Mutations in a minibinder against a Parcubacteria four helix bundle protein

The target is a four helix bundle protein from the Parcubacteria group.

Target sequence: MEKIEKIEDLRVWQKAHELAILTYKITANFPDNEKYGLVSQMRRCCVSVPSNIAEAFRRRGKDKFVFYSYADASLEELRYQFLLSHELKYLNNEDYNTAKRLASETGGMLNRWVKSLKK

Starting binder sequence: DELERILRYARLNFTRAVPYAALAIAVAIAAANDDDDDDDDEYEMRFLKYHAYSVRFLQGSRDLLRAARRLKRERNQ

Predicted complex (target, then binder):
């Protein structure tokens, strides 16, 4: 019987999960008037990244690339939200640089993982 | 105010979606005009990327508009 990989063993998923945890931490200190705006949007978006990776992992054939593309798109939206949050002064330079680096690492890992599947 | 902020964010999401939709269309046109089959996978991946980006930002705009309607209903009670 062939060995079955679990989603928790996939490095890009682990990185996306880490990014989601960070996003919840940094948005916890946002102003209350962002509760239904930027906080809500960012928290939904950061969960969508690992959720779409997990969905793609379960799919067979070319459908998995649709869900990996959805994960990449959610990540791109989250990158914009980090930039906006920094420009609005909700994130200091240190937190912004940490979030930006983690999002870039996740994006690079996702891109490489997807390219490896096309071979 | 909170409602105005949510509506502004909905507009920002919509504004970001438009150029990605245009890029997806441009890639589709380029693919249709290119007779070289060696490029088909590259065109498909570029289209899928820009299309997914556009869709994600549009969904963000829709979600924010739904949140705005919910907030208005709560204020009227």
């Amino acid at each position: 019987m062939e060995k079955i990989e679990k989603i928790e063993d996939l490095r890009v998923w682990q990185k996306a999960h880490e990014l989601a945890i960070l996003t919840y931490k940094i948005t916890a200190n946002f102003p209350d008037n962002e509760k239904y705006g930027l906080v809500s949007q960012m928290r939904r978006c950061c969960v969508s990244v690992p959720s779409n990776i997990a969905e793609a992992f379960r799919r067979r054939g070319k459908d998995k690339f649709v869900f990996y593309s959805y994960a990449d798109a959610s990540l791109e939206e989250l990158r914009y939200q980090f930039l906006l949050s920094h420009e609005l002064k909700y994130l200091n330079n240190e937190d912004y640089n940490t979030a930006k680096r983690l999002a870039s690492e996740t994006g690079g890992m996702l891109n490489r993982w997807v390219k490896s599947l096309k071979k | 105010d909170e409602l105005e902020r949510i509506l502004r964010y909905a507009r920002l999401n919509f504004t970001r979606a438009v150029p990605y939709a245009a890029l997806a269309i441009a890639v589709a046109i380029a693919a249709a005009n290119d007779d070289d089959d060696d490029d088909d996978d590259e065109y498909e991946m570029r289209f899928l990327k820009y299309h997914a980006y556009s869709v994600r930002f549009l969904q963000g705009s829709r979600d924010l508009l739904r949140a705005a309607r919910r907030l208005k209903r709560e204020r009227n009670q």

All structures and binding outcomes here are computed predictions, not measurements.

The first variant changes binder arginine 56 to lysine. On helix 2, the arginine lies against target Ala73, Ser74 and Glu77, with a hydrogen bond to Ser74 and a salt bridge to Glu77. According to the structural model, the mutation greatly increases binding, and this variant becomes the current lead. The lysine rests on target Tyr70, Ala73 and Glu77 without either polar bond, and binder Gly60 loses its backbone hydrogen bond to target Gln41. These contacts do not explain the gain.

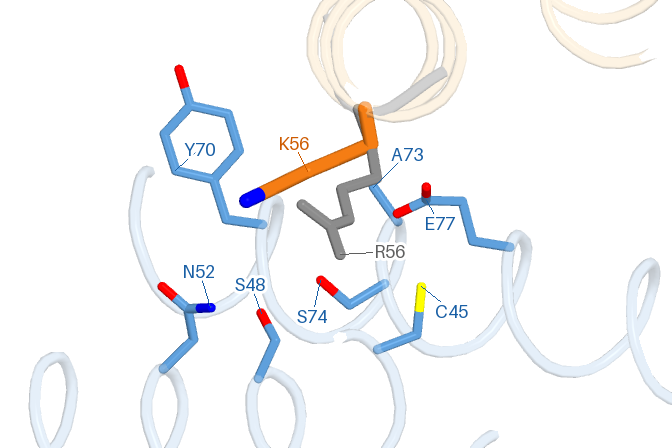
Arginine 56 to lysine near target Tyr70, Ala73, Ser74 and Glu77, with the old side chain gray, the new one orange and target residues blue. These views use one predicted model apiece and draw its polar contacts as dashes; only those that persist from model to model count as bonds in the text.

The next variant changes asparagine 13 to histidine on helix 1 and lysine 49 to arginine on helix 2. The asparagine only grazes target Glu77, as the lysine does Ser69 and Asp72. Against the target, the pair is predicted to perform better than the current lead, and both are kept. His13 contacts target Glu77 and Tyr80 and hydrogen bonds to Gln81, while Arg49 forms a salt bridge with target Asp72. Binder Tyr20 also gains a hydrogen bond to target Glu76. Both replacements may reach the surface more easily, but their contributions cannot be separated.

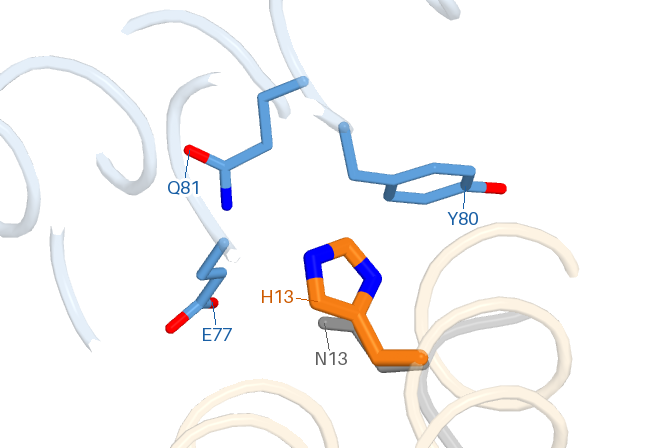
Asparagine 13 to histidine, with target Glu77, Tyr80 and Gln81.

Mutating tyrosine 53 to lysine replaces a helix 2 residue that covers target Asp72, Ala73 and Glu76 and hydrogen bonds to Asp72. In this variant, modelled recognition of the target is far poorer, so the tyrosine stays. The lysine just brushes target Glu76, and binder Arg49 loses its salt bridge. A positive charge alone apparently cannot replace the ring's broad contact with this acidic patch.

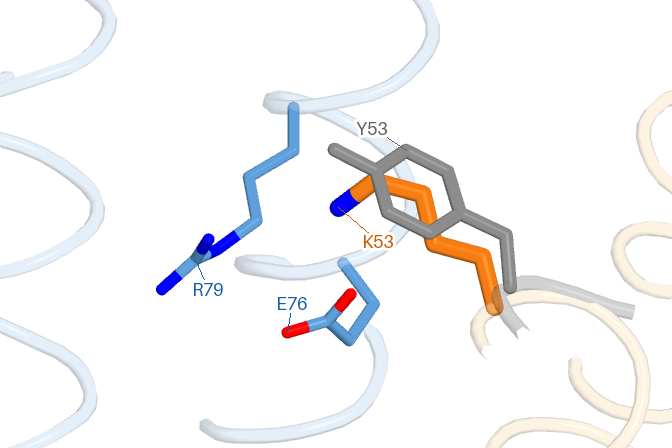
Tyrosine 53 to lysine near target Glu76 and Arg79, with the old binder laid onto the new pose.

Further along helix 2, leucine 64 to phenylalanine alters a contact with target Gly37 and Gln41. With this mutation, the binder is expected to bind more strongly, and it becomes the current lead. The ring keeps those contacts and adds target Leu38, while binder Asp63 settles against target Gln41. The larger hydrophobic face probably covers this patch more fully.

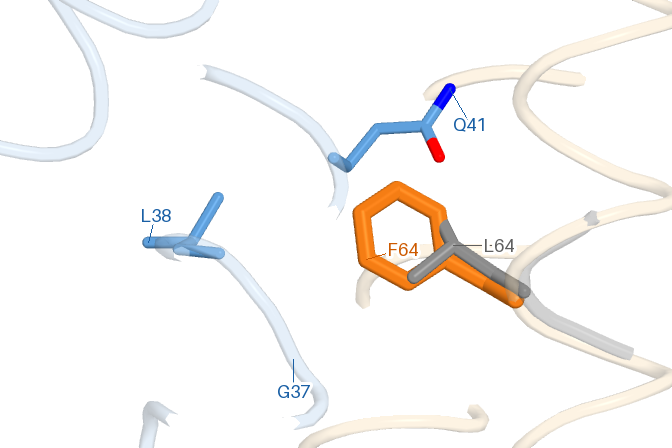
Leucine 64 to phenylalanine, with target Gly37, Leu38 and Gln41.

Changing phenylalanine 64 to isoleucine puts a branched aliphatic side chain where the ring meets target Gly37, Leu38 and Gln41. Binding drops sharply, per the model, and the phenylalanine is retained. Isoleucine reaches only target Gln41, against which binder Asp63 no longer packs. Together with the leucine result, this suggests that reach and shape matter here beyond hydrophobicity.

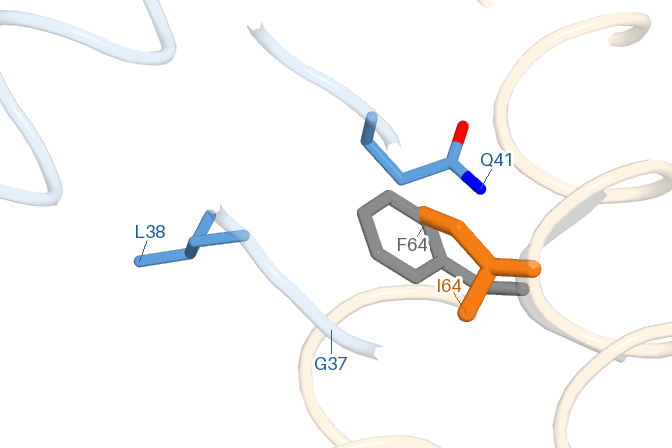
Phenylalanine 64 to isoleucine, with target Gly37, Leu38 and Gln41.

Next door, aspartate 63 to tyrosine replaces a residue that touches and hydrogen bonds to target Gln41 and forms a salt bridge with Arg44. The prediction is that binding stays about the same, and the current lead stands. The tyrosine still touches target Gln41 and hydrogen bonds to Ser40 and the Tyr36 backbone, which plausibly offsets the lost salt bridge.

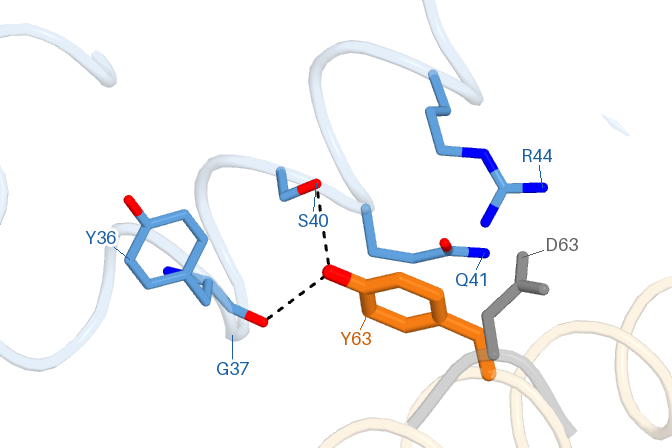
Aspartate 63 to tyrosine, with target Tyr36, Ser40, Gln41 and Arg44.

Another variant combines arginine 8 to glycine, histidine 13 to serine and lysine 56 to arginine. Arg8 has no stable target contact, His13 meets target Glu77, Tyr80 and Gln81, and Lys56 lies on target Ala73, Ser74 and Glu77. According to the structural model, the combination decreases binding, and it is discarded. Arg56 adds a salt bridge to target Glu77, but neither Gly8 nor Ser13 engages the target, and binder Leu12 loses contact with target Tyr80. Losing the histidine's contacts is a likely cause, though glycine may also destabilize helix 1.

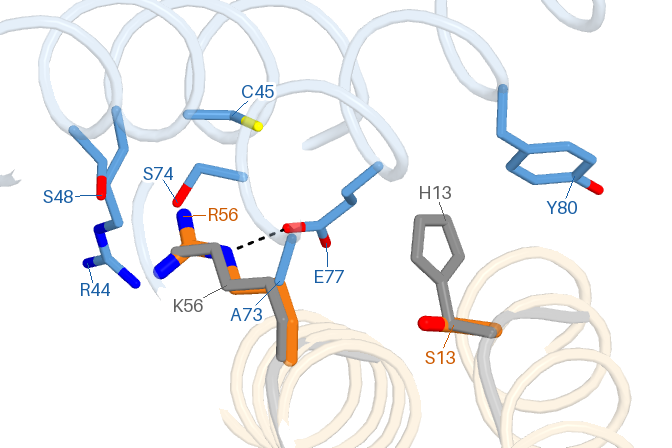
Lysine 56 to arginine and histidine 13 to serine, with target Ala73, Ser74, Glu77 and Tyr80.

On helix 2, aspartate 40 to alanine, tyrosine 53 to arginine and alanine 67 to tyrosine come together. Asp40 makes no lasting contact, Tyr53 covers target Asp72, Ala73 and Glu76, and Ala67 scarcely reaches target Tyr36. Against the target, this variant is predicted to outperform the current lead, and all three mutations carry forward. Arg53 forms salt bridges with target Asp72 and Glu76 while lying against Ala73 and Glu76, although binder Arg49 gives up its own bridge. Tyr67 rests on the target loop at Tyr36 and Gly37, and Ala40 stays out of the interface. The gain could come from charge pairing, loop contact or both.

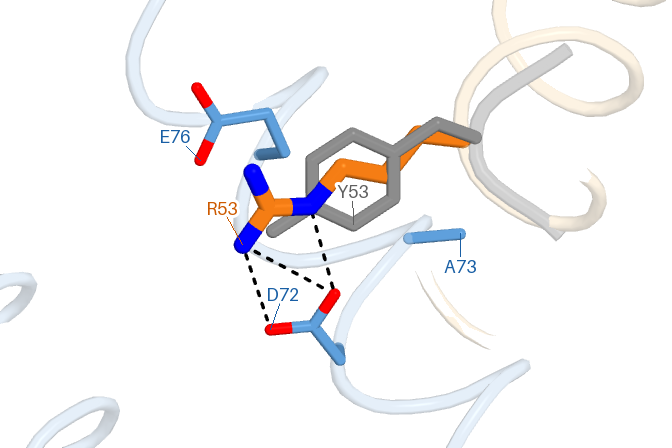
Tyrosine 53 to arginine, with target Asp72, Ala73 and Glu76.

Leucine 48 to lysine changes a helix 2 residue in light contact with target Phe65, Val66 and Ser69. In this variant, computed recognition is poorer, so the leucine remains. The lysine skims only target Val66 and Ser69. A charge may be unwelcome beside this largely nonpolar patch, though such faint contacts are weak evidence.

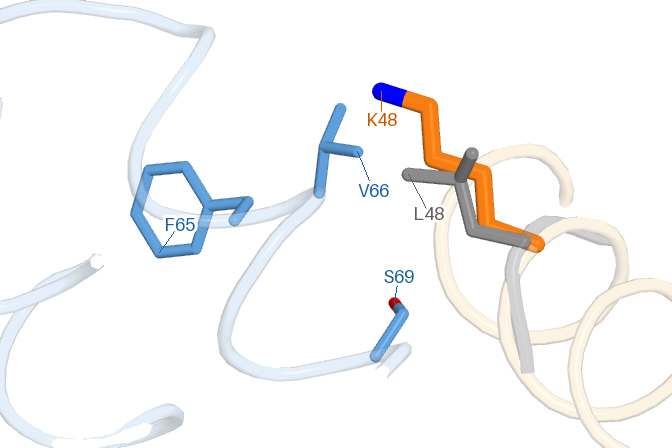
Leucine 48 to lysine, with target Phe65, Val66 and Ser69.

Lysine 56 to arginine is now made alone. In the current lead, the lysine touches target Ala73, Ser74 and Glu77 and has a salt bridge to Glu77. With arginine, the binder is expected to bind about as strongly, and lysine is kept. Arginine preserves those contacts and adds hydrogen bonds to target Ser48 and Ser74. Lysine's large early advantage therefore seems to depend on the surrounding sequence.

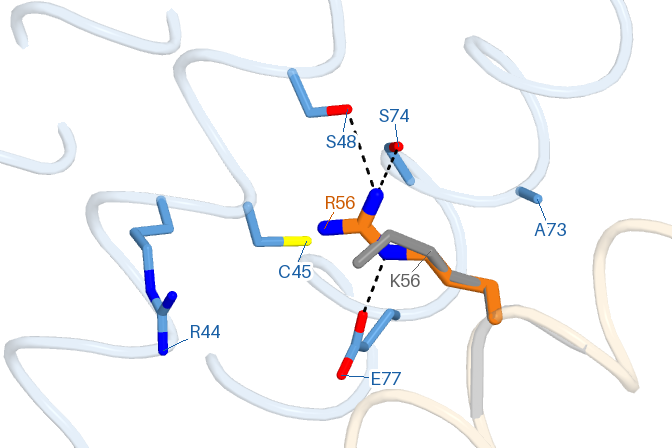
Lysine 56 to arginine, with target Ser48, Ala73, Ser74 and Glu77.

On helix 1, tyrosine 20 to phenylalanine removes the hydroxyl from a residue that touches and hydrogen bonds to target Glu76. Binding holds steady, per the model, and the current lead is unchanged. The ring still rests against the glutamate, so the hydrogen bond probably adds little.

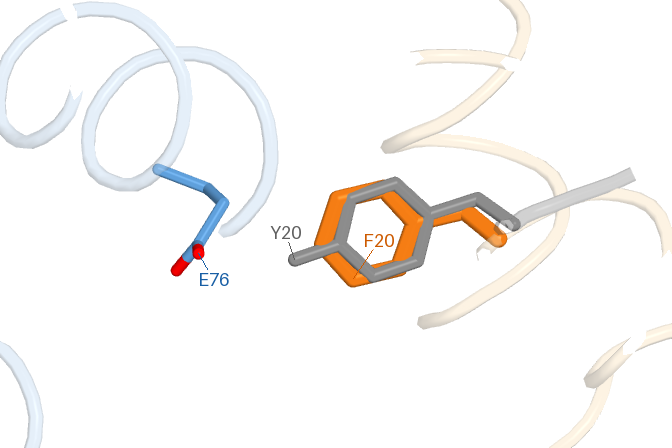
Tyrosine 20 to phenylalanine, with target Glu76.

Methionine 45 to tyrosine is paired with arginine 49 to lysine on helix 2. The methionine contacts target Phe65 and Lys118, and the arginine leans on target Asp72. The prediction is that binding is essentially unchanged, and neither is adopted. Tyr45 extends its contacts to target Ser69 and Val114, and Lys49 still meets Asp72. Binder Asp41 gains a backbone hydrogen bond to target Lys118, while binder Tyr67 loses target Gly37. These gains and losses may cancel.

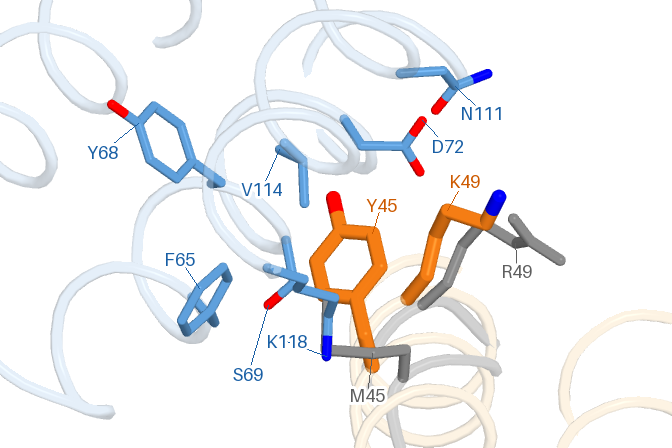
Methionine 45 to tyrosine and arginine 49 to lysine, with target Phe65, Ser69, Asp72, Val114 and Lys118.

The following variant carries tyrosine 20 to lysine, leucine 48 to methionine and aspartate 63 to glutamate. Beforehand, Tyr20 bonds to target Glu76, Leu48 grazes target Phe65, Val66 and Ser69, and Asp63 meets target Gln41 and Arg44. According to the structural model, the set greatly decreases binding, and it is dropped. The binder cannot be placed reliably on the target, so its new contacts are unknown and no single mutation can be blamed.

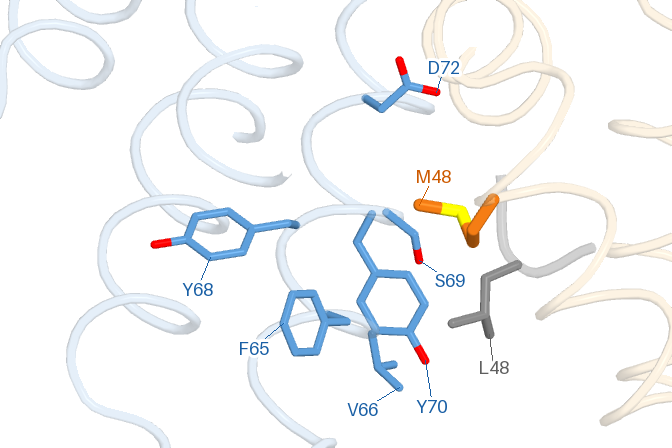
Leucine 48 to methionine near target Phe65, Val66 and Ser69, with the variant laid onto the earlier design's pose.

Arginine 16 to lysine changes a helix 1 residue lying against target Tyr80. This variant is predicted to perform on par with the current lead, which keeps its arginine. The lysine rests on the same ring, suggesting that either long, basic side chain can supply the contact.

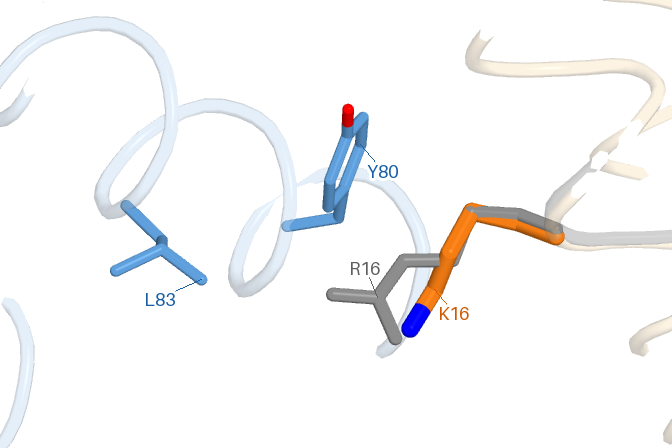
Arginine 16 to lysine, with target Tyr80 and Leu83.

Phenylalanine 57 to aspartate replaces a helix 2 ring that spans target Glu76, Glu77 and Tyr80. In this variant, modelled recognition is far poorer, and the phenylalanine stays. The aspartate loses that packing and puts a negative charge near target Glu77, while binder Tyr20 disengages from target Glu76. Lost surface contact and charge repulsion probably both contribute.

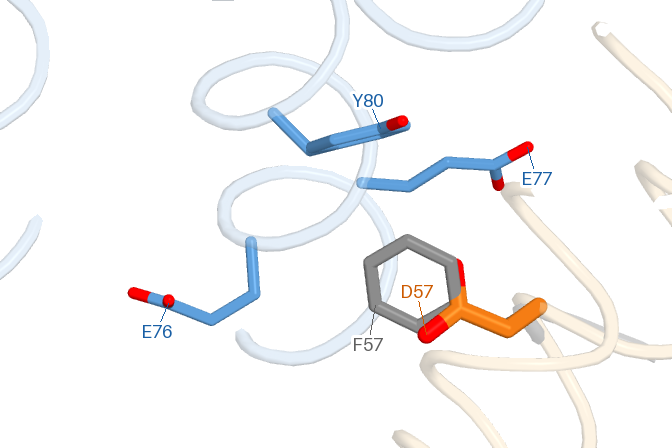
Phenylalanine 57 to aspartate, with target Glu76, Glu77 and Tyr80.

Serine 61 to alanine changes a helix 2 residue with no persistent target contact. The expectation from the model is that binding stays much the same, and the serine is retained. Alanine does not engage the target either, which likely explains the result.

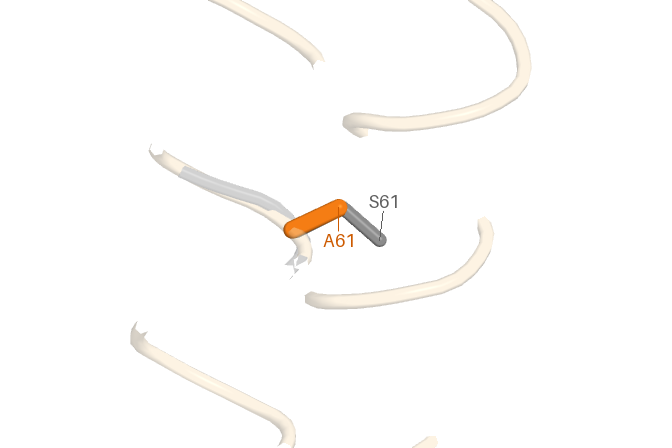
Serine 61 to alanine, with no target residue close enough to be drawn.

The best design overall carries arginine 56 to lysine, asparagine 13 to histidine, lysine 49 to arginine, leucine 64 to phenylalanine, aspartate 40 to alanine, tyrosine 53 to arginine and alanine 67 to tyrosine. It is predicted to bind far better than the starting binder, with a confidently modelled interface.

Final binder sequence: DELERILRYARLHFTRAVPYAALAIAVAIAAANDDDDDDADEYEMRFLRYHARSVKFLQGSRDFLRYARRLKRERNQ

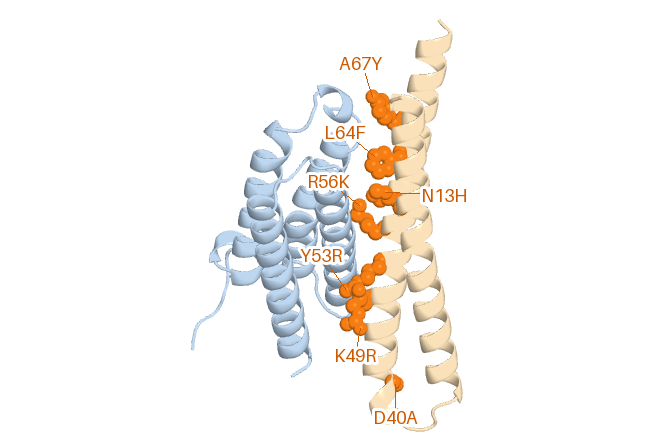
The whole final complex, with the target pale blue, the binder pale orange and side chains that differ from the start as orange spheres.

The predictions favor a binder that meets the target's acidic Asp72, Glu76 and Glu77 with close packing as well as positive charge. That means arginine or tyrosine at binder position 53, phenylalanine at 57 and lysine at 56, where arginine does as well in the final sequence. Around target Tyr36 to Gln41, they favor an aromatic ring at binder position 64. Binder Tyr67 on that same patch and His13 by target Tyr80 and Gln81 also look useful, though neither is tested alone. Binder Arg5 and Tyr9 hold target Glu34 in both the starting and final models, but are never varied.

Binder positions 16, 20, 61 and 63 tolerate the single mutations tried, and extra hydrogen bonds do not by themselves improve predicted binding. The predictions disfavor lysine at 48 or 53, isoleucine at 64, and aspartate at 57, where it faces the target's negative charge.